Mutating a nanobody against a peptidase A2 domain-containing protein

The target is a peptidase A2 domain-containing protein from Bacillales, possibly a single domain of it.

Target sequence: MATYTELAAIPGSIQNDAFYFNLDVNGRTVSNMILDTGAFELTFNAQVAQSLGLPNLGAIQIGGVGGTASAYRSECNLVIGGQAFGNVPCIVDPSFSDAGLFGLRFFVDNQLSLALDTVNQQLLILGAETAG

Starting nanobody, numbered sequentially along the chain: QVQLVESGGGLVQAGGSLRLSCAASRRLSSSFTVAWFRQAPGKEREFVAKILLIFNKPTYGDSVKGRFTISRDNAEYLVYLQMDSLKPEDTAVYYCAARDKIQLSPSADKFDYWGQGTQVTVSS

Folding the sequences together gives this model.
Amino acid sequence: MATYTELAAIPGSIQNDAFYFNLDVNGRTVSNMILDTGAFELTFNAQVAQSLGLPNLGAIQIGGVGGTASAYRSECNLVIGGQAFGNVPCIVDPSFSDAGLFGLRFFVDNQLSLALDTVNQQLLILGAETAG
Amino acid sequence: QVQLVESGGGLVQAGGSLRLSCAASRRLSSSFTVAWFRQAPGKEREFVAKILLIFNKPTYGDSVKGRFTISRDNAEYLVYLQMDSLKPEDTAVYYCAARDKIQLSPSADKFDYWGQGTQVTVSS
Repeated sequence: MATYTELAAIPGSIQNDAFYFNLDVNGRTVSNMILDTGAFELTFNAQVAQSLGLPNLGAIQIGGVGGTASAYRSECNLVIGGQAFGNVPCIVDPSFSDAGLFGLRFFVDNQLSLALDTVNQQLLILGAETAG
Repeated sequence: QVQLVESGGGLVQAGGSLRLSCAASRRLSSSFTVAWFRQAPGKEREFVAKILLIFNKPTYGDSVKGRFTISRDNAEYLVYLQMDSLKPEDTAVYYCAARDKIQLSPSADKFDYWGQGTQVTVSS
């Protein structure tokens, strides 16, 4: 049985059937990030990546049919819950039309759980402890 | 492996203050929980304070709440225990402990790394 406690709460809004929030990246605020628990990597579109000055740290290939679409790996610095997280891996996907996706990597790498509080429109970042 | 060394203990008069430091042999990542425990002669070890390094979330034992503050430095090697308004009842050996996992309960049995302790003596 696990015990959960709230460690941070990130305000946002539910629009277009998704949770949108602001994320501080490299000292700038990126609006309209989408929480996507079906994704792993933190991902930005090309326009946001350019504004953030994200370095290209190696190409990756996405897709195949109808041609190749190139994305690239990058890294960035985040502030979440008032805490800085440096050298966070991310992906720049030029085919992505929304600002960016916030996937599961952050939670997995930091051993955190999450809950989406649709009533109060916030992403809860939870610590978890299993009975041992 | 992590080694922990406490410092800052000593003799202080009641009402005084001390700051304890816990130095880690390597940088403590955000996955760590660091705690202070204390033990007076003839008594069981008592939880004093802990901090989840993720989001710097402190928790305090009831007997020290409002008087003690746990914190960490930005370089990620040090955890501090600021002890204000000290009482003779705070006299004990203070131990720093750490676990490379989020630890929500104050249970000493779950912590993997321990320092050797530093003596705090509060005279009346």

All structures and binding effects here are computed predictions, not measurements.

1. The first mutation is L104V, in the binder's CDR3. L104 lies against target T3, T5, A128 and E129, and its backbone hydrogen-bonds to E129. If L104V is engineered into this binder, the target is predicted to find it a looser partner. The variant cannot be placed reliably on the target, so its contacts are unknown. Valine is shorter than leucine and branches closer to the backbone, which may fit less well in the loop as it stands. The starting design remains the incumbent, the best design so far.

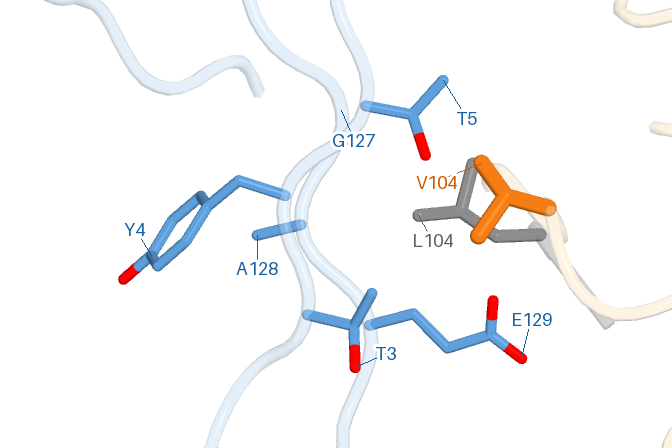
Binder mutation L104V, with the old side chain in gray, the new one in orange, and target residues including T3, T5, A128 and E129 in blue. These views use one predicted model apiece and draw its polar contacts as dashes; the text follows the consensus of the predictions, so the two can differ.

2. S105V changes the next CDR3 residue, whose backbone also hydrogen-bonds to target E129. The S105V variant is scored, and the computed verdict is inconsequential. V105 keeps the bond and adds some packing against E129. A backbone bond needs no particular side chain, which probably explains why the serine hydroxyl can be spared. The mutation is not kept.

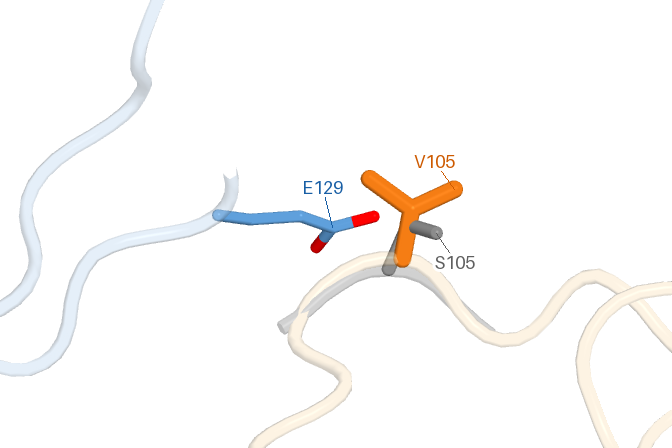
Binder mutation S105V beside target E129.

3. K101R exchanges one positive side chain for another in CDR3, where K101 only grazes target Q111. Predicted binding with K101R holds about level. Arginine makes the same marginal contact, suggesting that this position is too peripheral for a conservative exchange to matter. The incumbent stays.

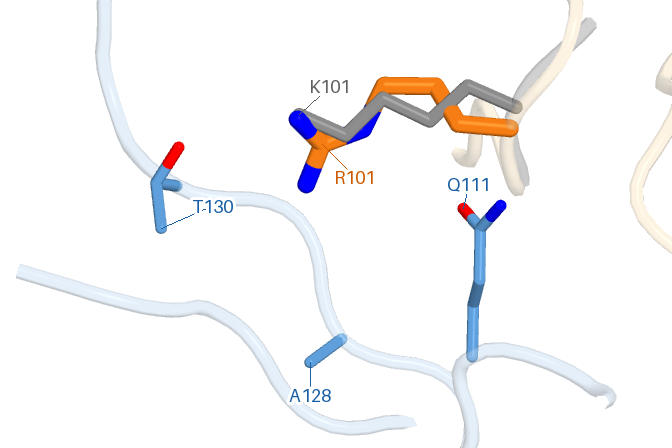
Binder mutation K101R with target Q111, A128 and T130.

4. This trial combines L52I in CDR2 with R99H and L104V in CDR3. Binder L52 and R99 make only glancing contact with target L7 and E129, respectively, while L104 rests on target T3, T5, A128 and E129. Scored against the incumbent, the variant's predicted binding is judged worse. No dependable model of the complex emerges. L104V alone is already unfavorable in this background and may account for the loss, but the other two effects cannot be separated out. The set is dropped.

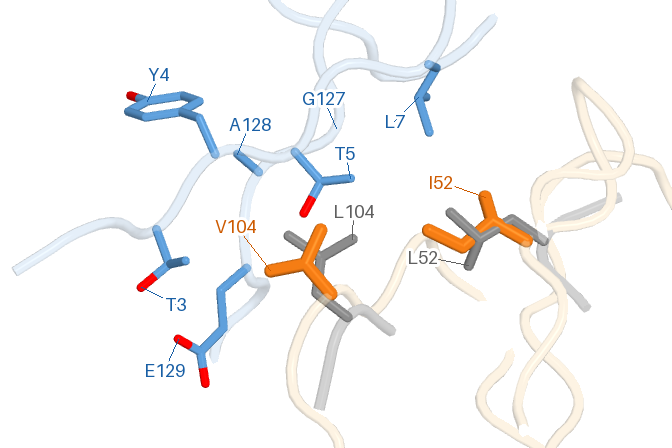
Binder mutations L104V and L52I with target T3, T5, L7, A128 and E129.

5. Next come I54A, R99K and L104R together. I54, in CDR2, sits against target F85, N110 and L112. In CDR3, R99 brushes target E129, and L104 covers target T3, T5, A128 and E129. Incorporating these mutations is expected to reduce affinity sharply. The binding geometry becomes uncertain. Alanine removes most of a hydrophobic side chain, and arginine puts a long, charged group where leucine packs. Either could be costly, but this trial isolates neither, and the incumbent is unchanged.

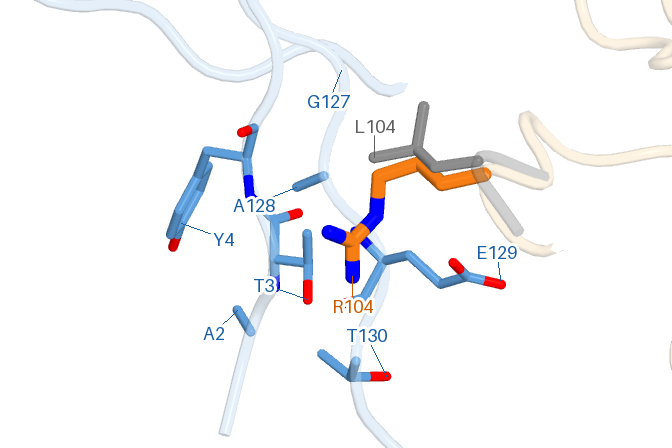
Binder mutation L104R, laid onto the earlier design's pose, with target T3, Y4, A128 and E129.

6. F55M alters the binder residue with the broadest contacts. F55, in CDR2, nestles among target L7, A8, G81, Q83, F85 and I125, and its backbone hydrogen-bonds to Q83. If F55M is built in, the target is expected to find the binder a looser partner. The prediction settles on no trustworthy arrangement. Methionine is hydrophobic but flexible, so the likely lesson is that this largely nonpolar site wants the flat, rigid shape of the phenyl ring as well. F55 stays.

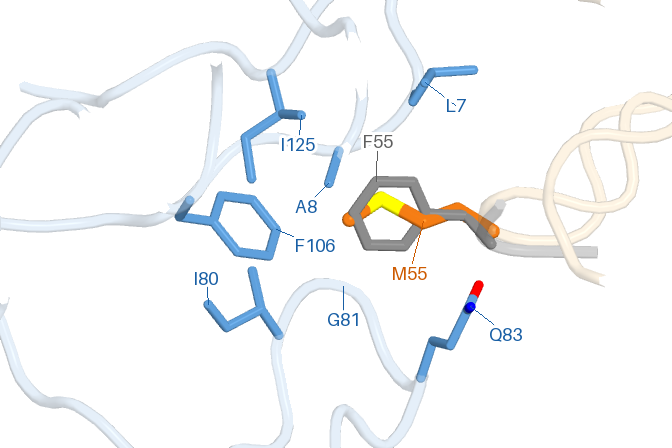
Binder mutation F55M among target L7, A8, G81, Q83 and I125.

7. F55W is now combined with R99T and S105T. Binder F55 occupies the site around target L7, F85 and I125, while binder R99 skims target E129 and S105 bonds to it through the backbone. Once the variant is scored, the computed verdict is strongly detrimental. Its contacts cannot be assigned with confidence. Tryptophan may be too large for the space that phenylalanine fills, although the two CDR3 mutations could also contribute. None is retained.

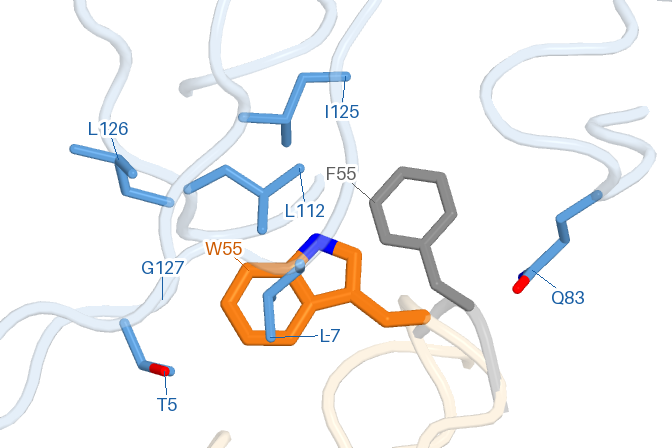
Binder mutation F55W, laid onto the earlier design's pose, with target L7, Q83, L112 and I125.

8. Q103R replaces a CDR3 glutamine that hydrogen-bonds to target E129. Modelled binding with Q103R worsens. Arginine might seem a natural partner for glutamate, but there is no reliable structure to show a salt bridge. Opposite charges pair well only when the geometry allows, and the longer side chain may be poorly placed here. The incumbent stands.

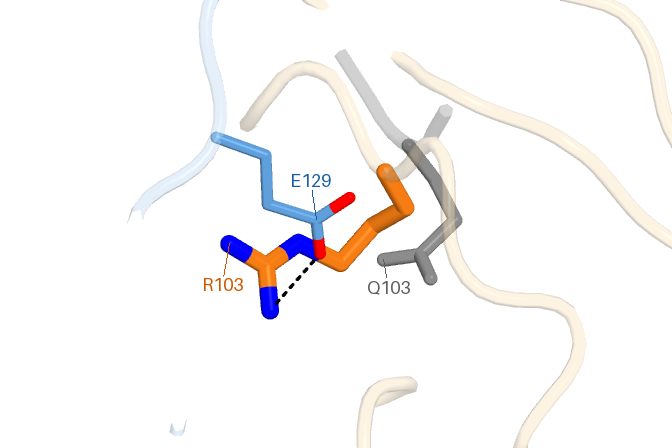
Binder mutation Q103R beside target E129.

9. S30D moves to CDR1, where S30 hydrogen-bonds to target N110. The variant is scored against the incumbent, and its predicted binding is judged far worse. The model leaves the binder's placement in doubt. Aspartate is larger than serine and costly to strip of water, so a plausible reading is that this spot accommodates a negative charge badly. S30 is retained.

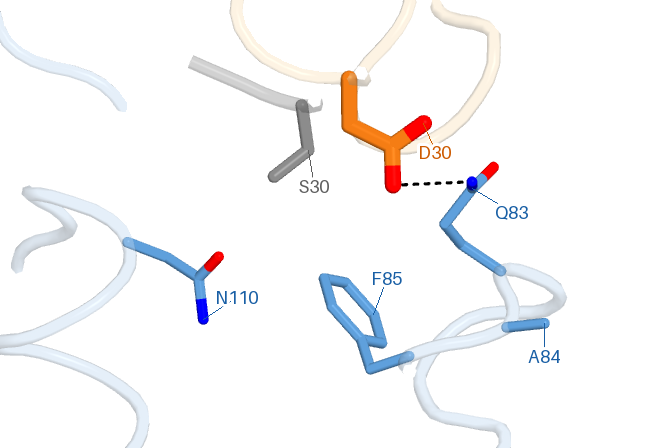
Binder mutation S30D with target Q83, A84, F85 and N110.

10. L53M changes a CDR2 residue that scarcely reaches target Q83. Incorporating L53M is not expected to alter affinity appreciably. Methionine meets Q83 just as lightly, so there is probably little packing to gain or lose. The starting design is still the incumbent.

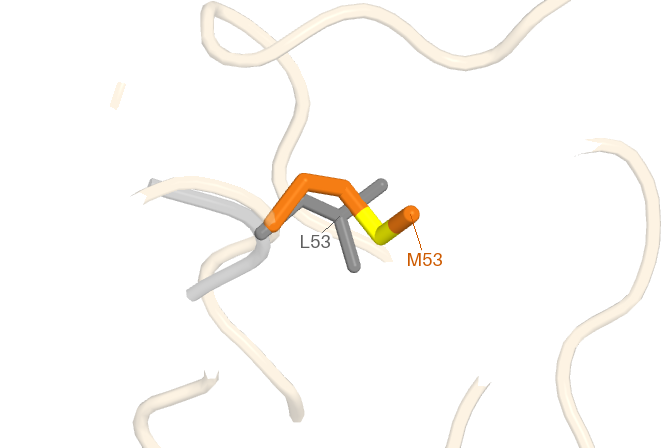
Close-up of binder mutation L53M.

11. Q103I, L104V and S105V rewrite three consecutive CDR3 residues. Q103 hydrogen-bonds to target E129, as do the backbones of L104 and S105, and L104 also presses against target T3, T5, A128 and E129. If all three are engineered into the binder, the target is predicted to find it a far tighter partner. I103 gives up the glutamine's hydrogen bond, V104 still contacts target T3, T5 and E129, and both backbone bonds survive. Elsewhere, binder K110 gains packing and a salt bridge with E129, and binder K57 moves its hydrogen bond from the backbone of target L7 to that of E6. All three new residues are beta-branched and favor an extended backbone, which may suit pairing with the target strand that carries E129. Alone, L104V is unfavorable and S105V neutral, and Q103I has no separate test, so the credit belongs to the combination. This variant becomes the incumbent.

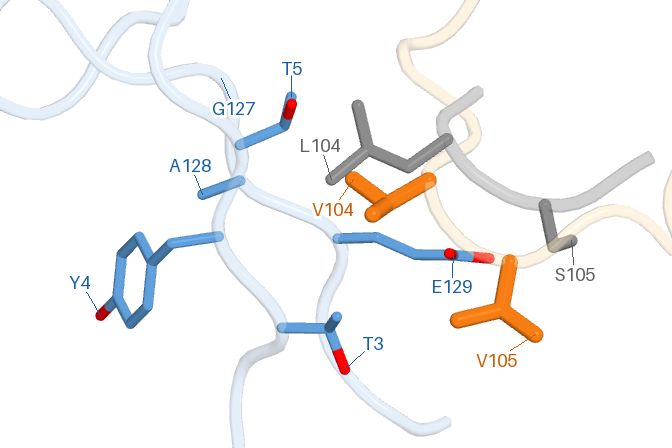
Binder mutations L104V and S105V with target T3, Y4, T5, A128 and E129.

12. V104F places an aromatic ring in the new incumbent's CDR3, where V104 contacts target T3, T5 and E129. The variant is scored, and the predicted verdict is severely detrimental. F104 keeps the backbone bond to E129 and spreads over target T5, L7, G127, A128 and E129, while binder S30 and S31 pick up contacts with target N110 and Q111. However, binder K57 loses its bond to target E6, and binder I102 and K110 lose their packing against target G127 and E129. The ring seems to make room for itself by shifting the rest of the binder, so wider contact at one residue need not help the whole. V104 stays.

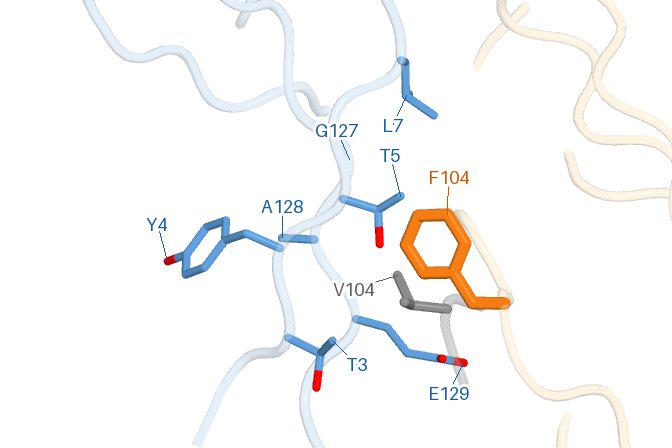
Binder mutation V104F with target T3, T5, L7, G127, A128 and E129.

13. I54S puts a small polar residue in CDR2, where I54 leans on target F85 and L112. Predicted binding with I54S worsens. Serine loses the F85 contact and only brushes target L7 and L112. This hydrophobic patch probably needs a nonpolar side chain large enough to cover it, a reading also consistent with the variant containing I54A. The mutation is discarded.

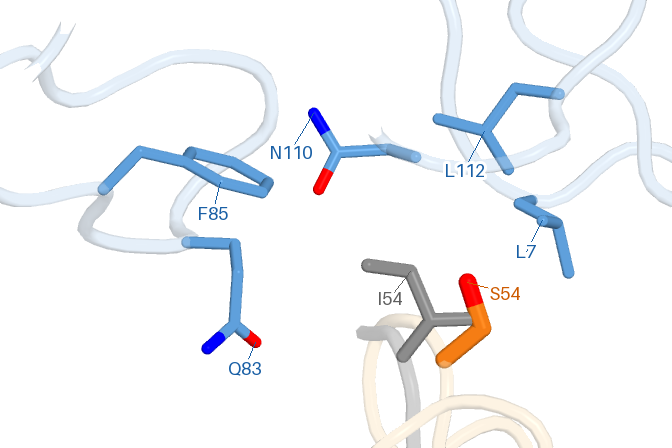
Binder mutation I54S with target L7, F85, N110 and L112.

14. L52I now appears on its own. In the incumbent, this CDR2 leucine makes only faint contact with target T5 and L7. Scored against the incumbent, the variant's computed binding is judged better. I52 now packs against target L7. Leucine and isoleucine are the same size, so the gain likely comes from shape, with the relocated branch meeting the target more closely. Its presence in the unfavorable set of trial 4 shows how little a group result says about each member. L52I is carried forward into the new incumbent.

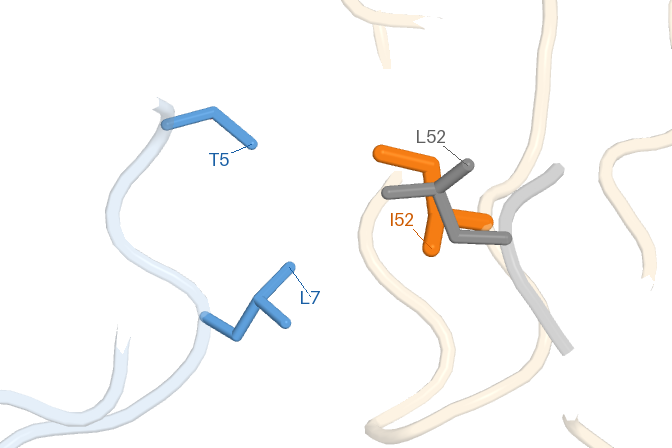
Binder mutation L52I with target T5 and L7.

15. K57E reverses a charge in CDR2. K57 hydrogen-bonds to the backbone of target E6 and lies along target L7. Incorporating K57E is predicted to reduce affinity greatly. No credible bound arrangement is found. Lysine can donate a hydrogen bond to a backbone carbonyl, whereas charged glutamate cannot, and the new negative charge may also be repelled by target E6. K57 is kept.

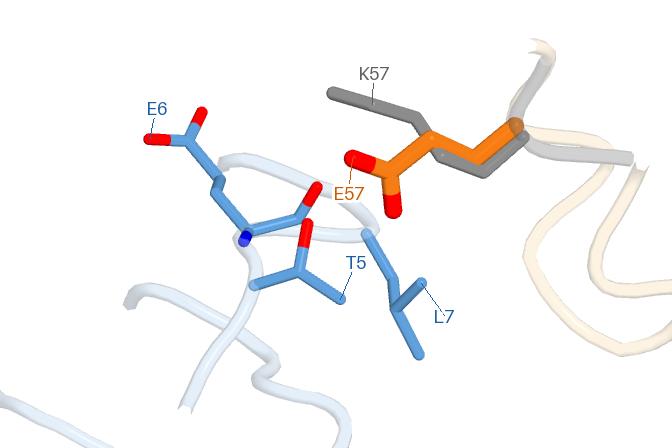
Binder mutation K57E, laid onto the earlier design's pose, with target T5, E6 and L7.

16. V104H returns to CDR3, where the incumbent's V104 fits against target T3, Y4, T5 and E129 and bonds to E129 through its backbone. If V104H is introduced, the target is expected to find the binder a much looser partner. H104 retains the backbone bond and the packing with T3 and E129, loses Y4, and trades packing against T5 for a hydrogen bond. Binder I52 also gains contact with target T5. The new bond apparently does not compensate for replacing a compact nonpolar group with a larger, polar ring. The incumbent is unchanged.

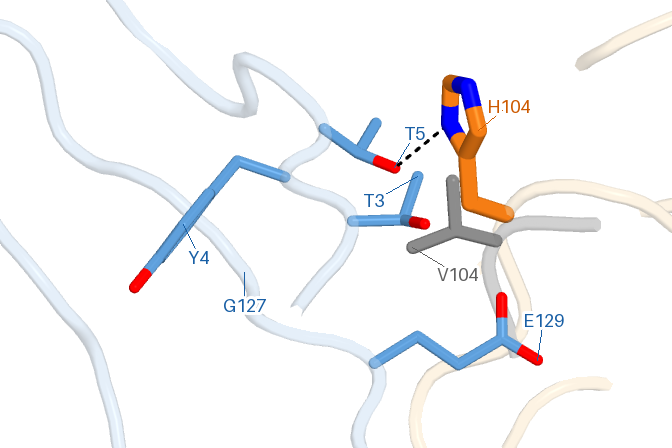
Binder mutation V104H with target T3, Y4, T5, G127 and E129.

17. F55D substitutes aspartate for the CDR2 phenylalanine held among target L7, A8, G81, Q83, F85 and I125. With the F55D variant scored, the computed verdict is heavily detrimental. The modelled complex is too uncertain to yield contacts. Aspartate both removes the ring and brings a charge to a mostly nonpolar site, which probably explains why it costs more than methionine does in the earlier background. F55 remains.

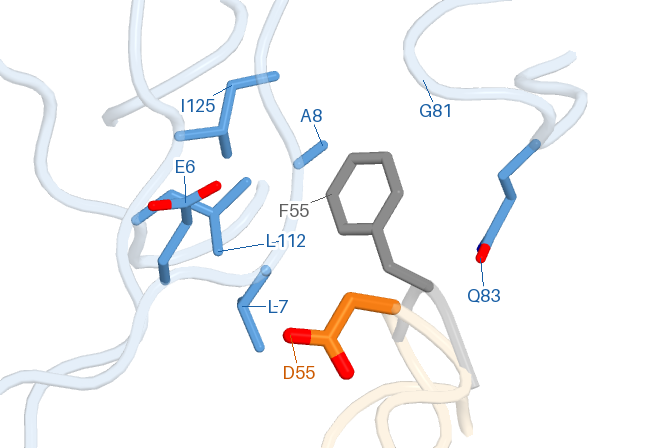
Binder mutation F55D, laid onto the earlier design's pose, with target L7, A8, G81, Q83 and I125.

The best design overall is the incumbent from trial 14, carrying L52I, Q103I, L104V and S105V. It is predicted to bind far better than the starting nanobody, and its interface is modelled with confidence.

Final sequence: QVQLVESGGGLVQAGGSLRLSCAASRRLSSSFTVAWFRQAPGKEREFVAKIILIFNKPTYGDSVKGRFTISRDNAEYLVYLQMDSLKPEDTAVYYCAARDKIIVVPSADKFDYWGQGTQVTVSS

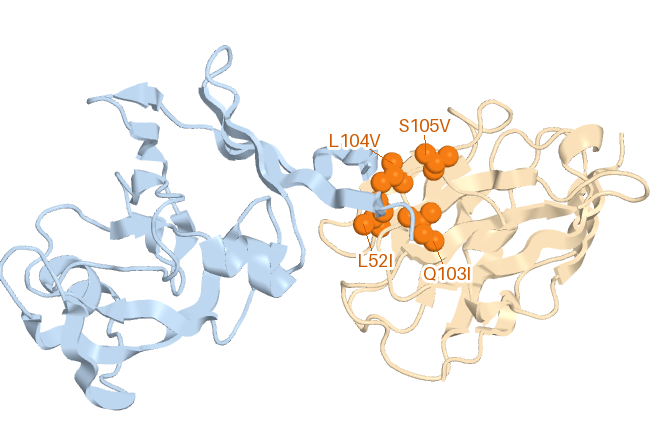
The whole final complex, with the target in pale blue, the binder in pale orange, and the side chains that differ from the start as orange spheres.

In CDR2, the predictions favor well-fitted hydrophobic side chains. The binder does best with phenylalanine at 55 for the site around target L7, F85 and I125, isoleucine at 54 against target F85 and L112, and isoleucine at 52 against target L7. Beside them, lysine at 57 supplies a hydrogen bond to the target backbone.

In CDR3, they favor the beta-branched run I103, V104 and V105, taken together. V104 fits compactly against target T3, Y4 and T5, and the backbones of V104 and V105 hydrogen-bond to target E129. Binder K110 adds a salt bridge to that glutamate, and binder I102 rests on target G127.

The predictions argue against negative charge at binder positions 30, 55 and 57, methionine in place of the ring at 55, a small polar residue at 54, arginine at 103, and bulky rings at 104. Conservative exchanges at the peripheral positions 53 and 101 make little computed difference.